Side-chain changes in a minibinder against RelE

The target was RelE, the toxin of a bacterial addiction module. Its sequence was: MRIRWEEDAIIDLVALRAYIAKDNPAAALSLAERITAKAELLADQPLLGEPGRIHNTRELVVTNTPYTLIYHAAAETISILRVLHQARRWPTGQTL

The site combined a largely nonpolar surface on two helices with a neighboring strand and several charged side chains. The starting design was a 92-residue minibinder that met it with two helices and their connecting loop: NEAAVEVFVKLFQFLFEIFRTNPEVMAKFFIMVLEQVLDEESGDVLEGALKLAEKVKAEVFKNATPKQKKRIEKLLKQIKAKGAKLKKEANQ

Modelled complex:
Amino acid sequence: MRIRWEEDAIIDLVALRAYIAKDNPAAALSLAERITAKAELLADQPLLGEPGRIHNTRELVVTNTPYTLIYHAAAETISILRVLHQARRWPTGQTL
Amino acid sequence: NEAAVEVFVKLFQFLFEIFRTNPEVMAKFFIMVLEQVLDEESGDVLEGALKLAEKVKAEVFKNATPKQKKRIEKLLKQIKAKGAKLKKEANQ
Repeated sequence: MRIRWEEDAIIDLVALRAYIAKDNPAAALSLAERITAKAELLADQPLLGEPGRIHNTRELVVTNTPYTLIYHAAAETISILRVLHQARRWPTGQTL
Repeated sequence: NEAAVEVFVKLFQFLFEIFRTNPEVMAKFFIMVLEQVLDEESGDVLEGALKLAEKVKAEVFKNATPKQKKRIEKLLKQIKAKGAKLKKEANQ
């Protein structure tokens, strides 16, 4: 299976890099490596994440980080939809 | 320093590999990263980022609009100028 990073997930990563690398570039690189390595596992194990809060999505915690991958598994493609910090609300927009 | 430049360049290269999985938006995100690079206050980091950006520019341009190509060229010129300025100021 192929991994495709969707636009919102790429925005999340670029913002995460900017936020962390400001103070600690090595930590930002290490985190990016952990996130992408976890995402690469989904190519062989598309059901590794738990069923997500949104229909047809799954959620996979990136081990030893506060980040969760939100993804969709299709027949030949894993689409990474978001890379969210555990404290952030998702889906976005509505007050609890 | 040389280690900080290496880490920054590796991170940029890592992001570019992710952009490559979605070619339709590659130019958009290349622009976003270049805008972030332009905020760097290290001449060595700016030069390292510029060198990597020039290596991958042709691939990015394959799916870039004329407006995006023009924006990328402008950002690269700005990054080069800022890098040179910061190096000159560090030597004074």

All structures and binding outcomes were computed, not measured in the lab. Each round mutated the best design so far, called the baseline, and was judged against it. Residues below belong to the binder unless assigned to the target.

Round 1. Leu15Met changed a first-helix residue that rested against target Arg17. The mutation appeared beneficial to predicted binding and was kept. Methionine retained that contact and also reached target Leu13 and Val14, suggesting that a flexible, medium-sized nonpolar chain suited this patch.

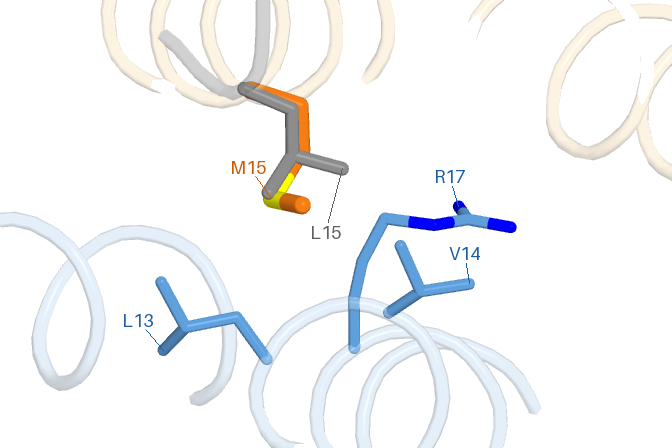
Leu15Met beside target Leu13, Val14 and Arg17, with the old side chain gray, the new one orange and target residues blue. Each close-up shows one of several predicted models, with close polar atoms joined by dashes; some don't hold up in repeat predictions, and the text doesn't count them.

Round 2. Phe19Ile replaced a first-helix ring lying on target Ile10 and Val14. The variant behaved as an improved binder in the prediction and became the baseline. Isoleucine only grazed target Ile10, but Phe8 now met target Pro25 and Met32 met target Val14. Removing bulk may have let both helices settle.

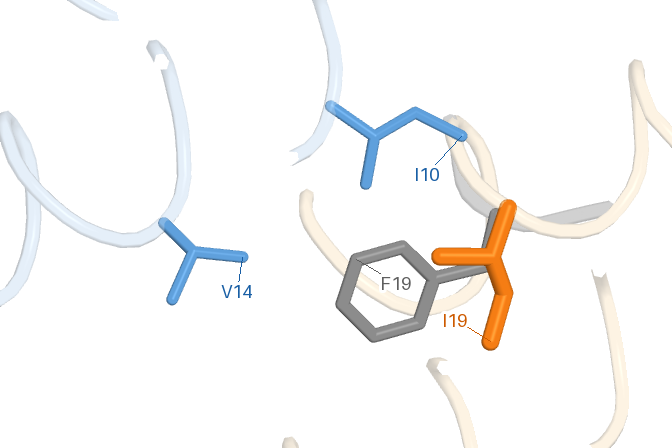
Phe19Ile beside target Ile10 and Val14.

Round 3. Lys10His altered a first-helix residue touching target Leu29. Predicted binding was weaker, so lysine stayed. Histidine touched the same leucine, leaving the loss unexplained by contacts.

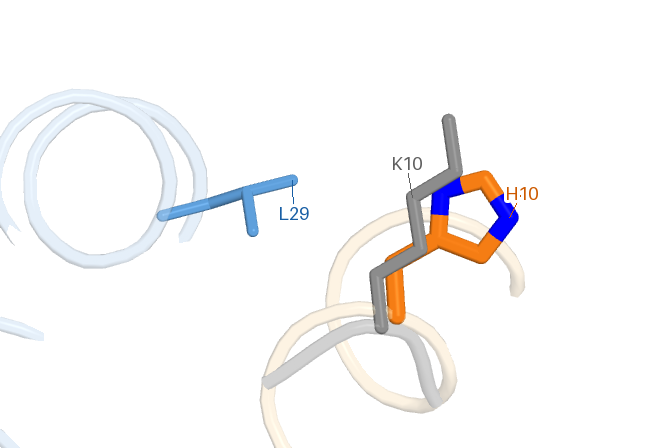
Lys10His beside target Leu29.

Round 4. Thr21Ile was paired with Phe29Leu. Thr21, ending the first helix, touched target Trp5 and hydrogen-bonded to its backbone, while Phe29 in the second helix covered target Glu7, Ile10 and Ile11. The prediction was a large impairment, and the pair was dropped. The variant could not be placed reliably. Isoleucine lacks threonine's hydroxyl and leucine offers less surface than phenylalanine, so either could have contributed.

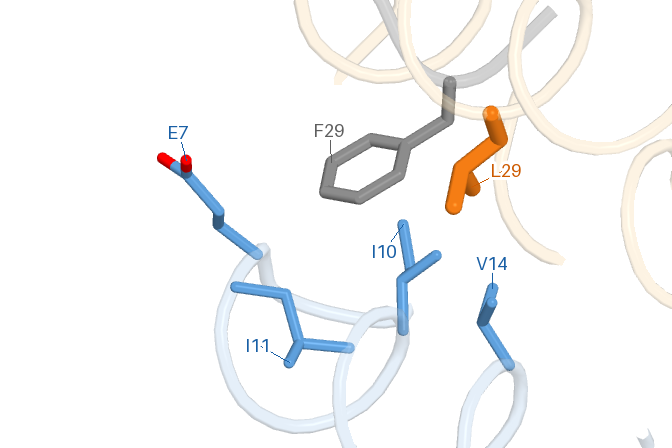
Phe29Leu, overlaid on the earlier pose, with target Glu7, Ile10, Ile11 and Val14.

Round 5. Phe29Val and Met32Phe moved the ring along the second helix, from the position covering target Glu7, Ile10 and Ile11 to one touching target Val14. The effect on modelled binding was strongly detrimental, and the baseline stood. Val29 missed target Ile11, which Phe32 picked up, and Gln36 lost its hydrogen bond to target Arg17. New contacts elsewhere apparently could not offset the rearranged packing.

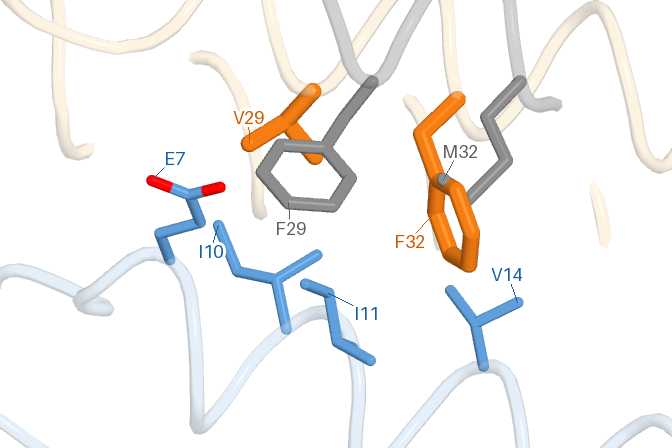
Phe29Val and Met32Phe beside target Glu7, Ile10, Ile11 and Val14.

Round 6. Leu11Ser and Phe14Ile shrank two first-helix residues, the former touching target Ala28 and Leu29, the latter target Ala32 and Thr36. Together they appeared beneficial to predicted binding and were carried forward. Ser11 brushed target Arg17 and Leu29, Ile14 met target Glu33, and Thr21 gained target Arg4, although several other contacts disappeared. Smaller side chains perhaps seated the helix more comfortably, but neither could be credited alone.

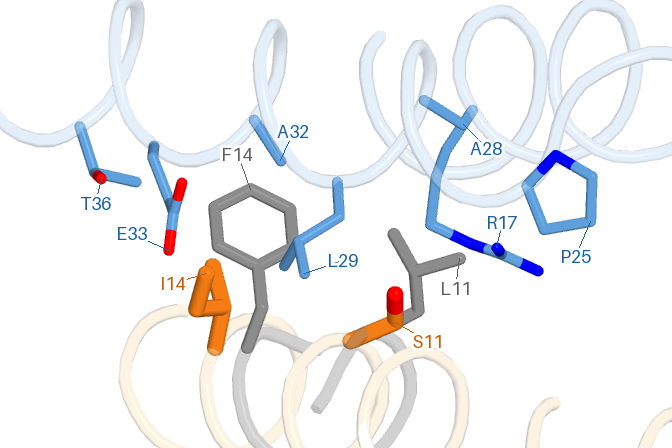
Leu11Ser and Phe14Ile near target Arg17, Ala28, Leu29, Ala32, Glu33 and Thr36.

Round 7. Met15Val came with Asn22Val. Met15 spanned target Leu13, Val14 and Arg17, while Asn22 in the loop hydrogen-bonded to target Arg4 and the backbone of target Trp5. The variant was modelled as a severely compromised binder and was discarded. Val15 retained only target Arg17, and Val22 lay against target Ile10 without either bond. Thr21 also lost its hold on the strand, suggesting that this polar attachment had come undone.

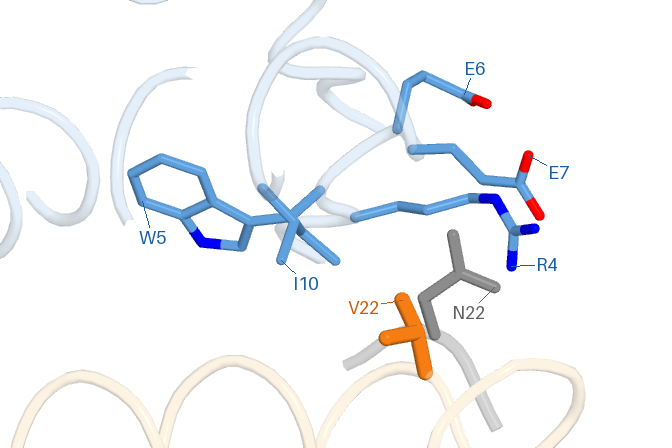
Asn22Val near target Arg4, Trp5 and Ile10.

Round 8. Thr21Val exchanged a hydroxyl for a methyl group in the residue that touched target Arg4 and Trp5 and bonded to the latter's backbone. Computed binding was far weaker, so threonine stayed. Valine only skimmed target Ile3 and Arg4, and the bond was gone. Because the two side chains are nearly identical in shape, this single mutation pointed to the hydroxyl as the important feature.

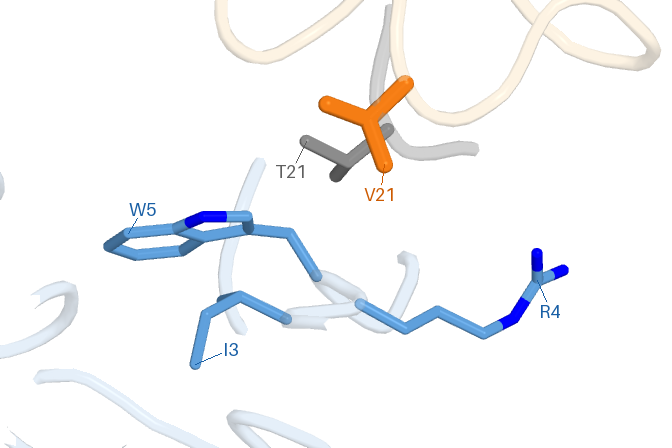
Thr21Val beside target Ile3, Arg4 and Trp5.

Round 9. Ile14Thr and Met15Trp changed neighbors, the first touching target Glu33 and the second target Leu13, Val14 and Arg17. The prediction was a probable impairment, and neither was kept. Thr14 met target Ala32 instead, while Trp15 retained all of methionine's partners. The contacts gave no clear cause, though added polarity or bulk may have fitted poorly.

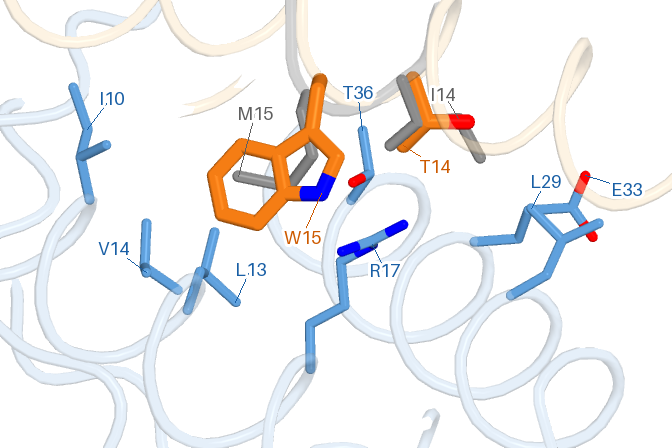
Ile14Thr and Met15Trp near target Leu13, Val14, Arg17 and Glu33.

Round 10. Met15Tyr and Ile19Arg replaced the methionine on target Leu13, Val14 and Arg17 and the isoleucine grazing target Ile10. The effect on predicted binding was highly detrimental, leaving the baseline unchanged. No dependable arrangement of the complex emerged. A polar ring and a positive charge may both have been costly to bury against this mostly nonpolar surface.

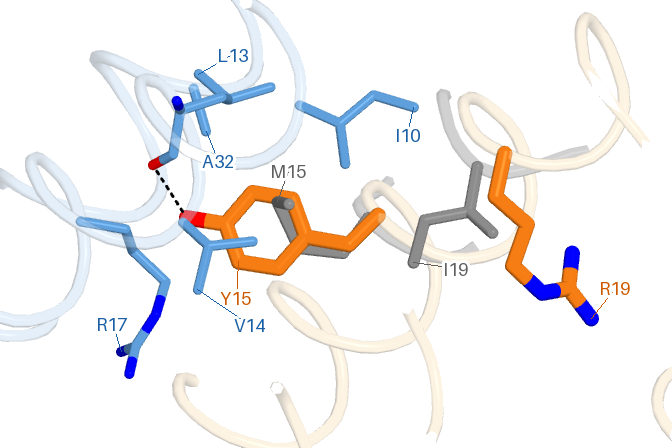
Met15Tyr and Ile19Arg near target Ile10, Leu13, Val14 and Arg17.

Round 11. Thr21Gly removed the side chain bonded to the backbone of target Trp5, and Phe29Trp enlarged the ring on target Glu7, Ile10 and Ile11. The pair appeared very damaging to modelled binding and was rejected. Gly21 scarcely reached target Arg4, Trp29 kept only target Ile10, and Met15 lost target Val14 and Arg17. The missing hydroxyl was again a plausible cause, possibly compounded by the larger ring.

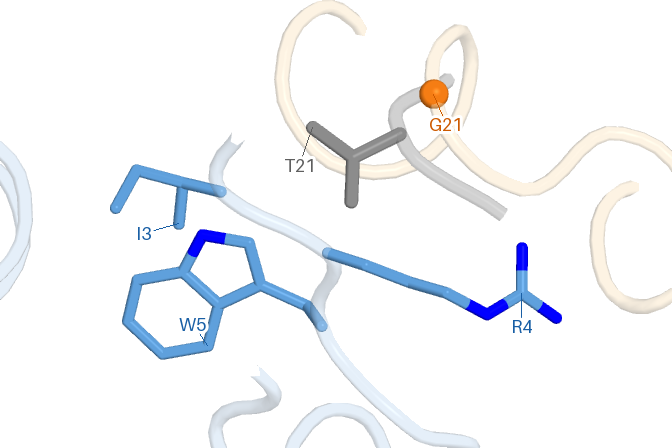
Thr21Gly beside target Ile3, Arg4 and Trp5.

Round 12. Val7Met lengthened a first-helix residue on target Pro25 and Leu29, while Lys28Asn replaced a second-helix lysine salt-bridged to target Glu7. The variant behaved as a poorer binder in the prediction and was set aside. Met7 added target Ala26, but Asn28 made no lasting contact. Losing the charge pair probably outweighed any extra packing.

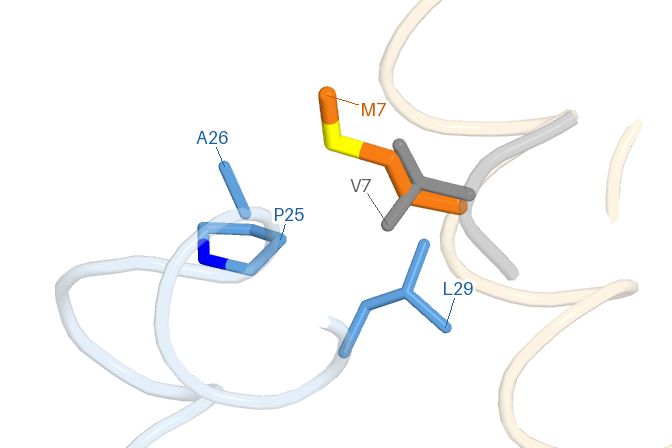
Val7Met beside target Pro25, Ala26 and Leu29.

Round 13. Asn22Phe and Val25Tyr put two rings in the loop, where Asn22 bonded to target Arg4 and Trp5 and Val25 lightly touched target Glu7 and Ile10. Expected binding was much weaker, and both were dropped. The binder's position was uncertain, but phenylalanine cannot make asparagine's side-chain hydrogen bonds, and the rings may have crowded the loop.

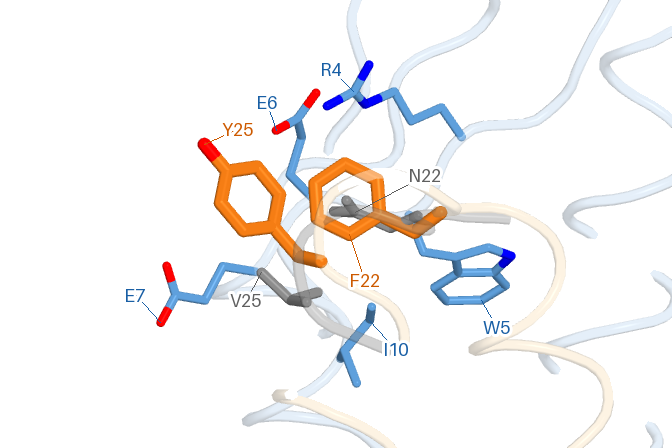
Asn22Phe and Val25Tyr near target Arg4, Trp5, Glu7 and Ile10.

Round 14. Ile18Val trimmed a first-helix residue touching target Trp5, Leu13 and Thr36, and Val25His replaced the loop residue brushing target Glu7 and Ile10. The prediction was a probable improvement, and both entered the baseline. Val18 gave up only target Thr36, while His25 rested on target Glu7. Ile14 gained target Ala32 and Met32 regained target Val14, so either mutation may have eased the overall fit.

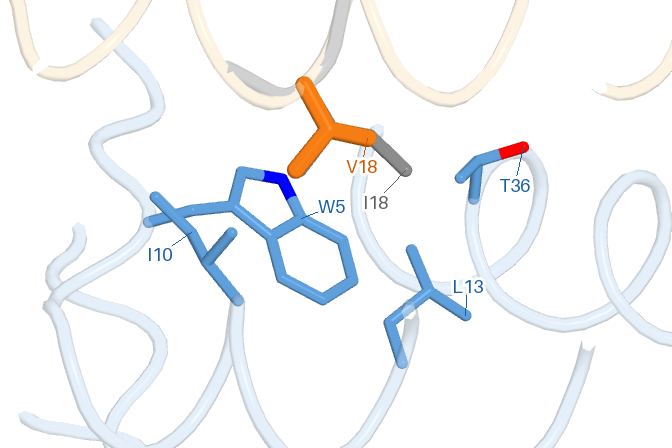
Ile18Val near target Trp5, Ile10, Leu13 and Thr36.

Round 15. Lys10Leu removed a charge beside target Leu29, and Val18Asp introduced one where valine touched target Trp5 and Leu13. The effect on computed binding was severely detrimental, and the baseline held. The variant found no trustworthy placement. Burying a carboxylate against nonpolar residues was a likely penalty, although the lost lysine could also have mattered.

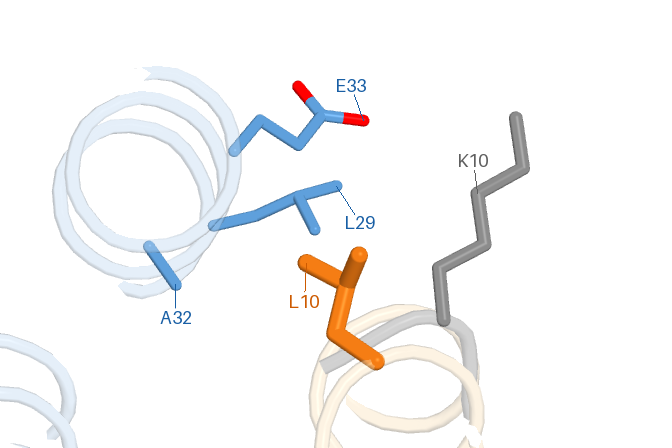
Lys10Leu, overlaid on the earlier pose, with target Leu29, Ala32 and Glu33.

Round 16. Phe8Ser removed a first-helix ring touching target Pro25, and Met15Leu restored leucine where methionine spanned target Leu13, Val14 and Arg17. The pair appeared beneficial to predicted binding and was kept. Ser8 hardly reached target Pro25, while Leu15 now covered all three of methionine's partners. Val7, Ser11 and Phe12 gained target Ala26, Leu29 and Arg17, respectively. Set beside round 1, this suggested that leucine's fit depended on its surroundings, though the gain could have come from Ser8.

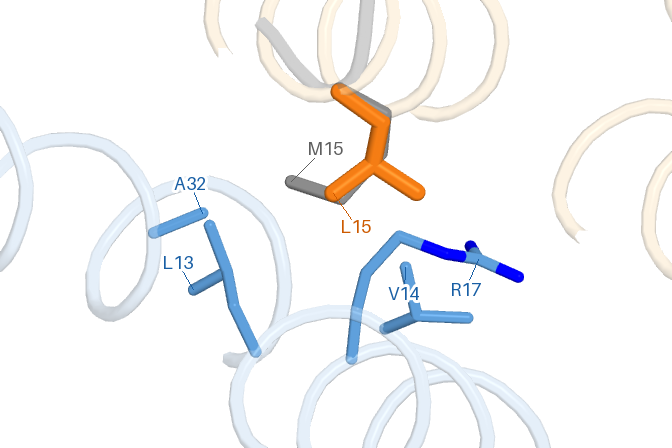
Met15Leu near target Leu13, Val14, Arg17 and Ala32.

The round 16 design was the best overall, with far better predicted binding than the start. It carried Phe8Ser, Leu11Ser, Phe14Ile, Ile18Val, Phe19Ile and Val25His: NEAAVEVSVKSFQILFEVIRTNPEHMAKFFIMVLEQVLDEESGDVLEGALKLAEKVKAEVFKNATPKQKKRIEKLLKQIKAKGAKLKKEANQ

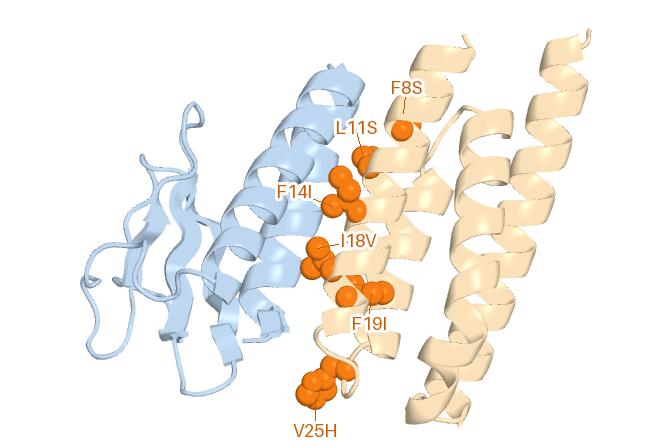
The final complex, with the target pale blue, the binder pale orange and side chains differing from the start as orange spheres.

Against RelE, the predictions favored a polar attachment to the strand beside moderately sized nonpolar residues on the helices. Thr21 and Asn22 supplied hydrogen bonds to the backbone of target Trp5, with the clearest evidence for the threonine hydroxyl. Leucine or methionine suited position 15, valine 18, isoleucine 14 and 19, and phenylalanine 29, while serine served at 8 and 11, although most of these preferences came from paired mutations.

Around that core, the best design paired Lys10 with target Glu33, Glu24 with target Arg4 and Lys28 with target Glu7, and both Ser11 and Gln36 hydrogen-bonded to target Arg17. The predictions disfavored variants that removed the polar groups at 21 or 22, placed charge at 18 or 19, put aromatic rings at 15 or at both 22 and 25, resized Phe29, or gave up either interface lysine.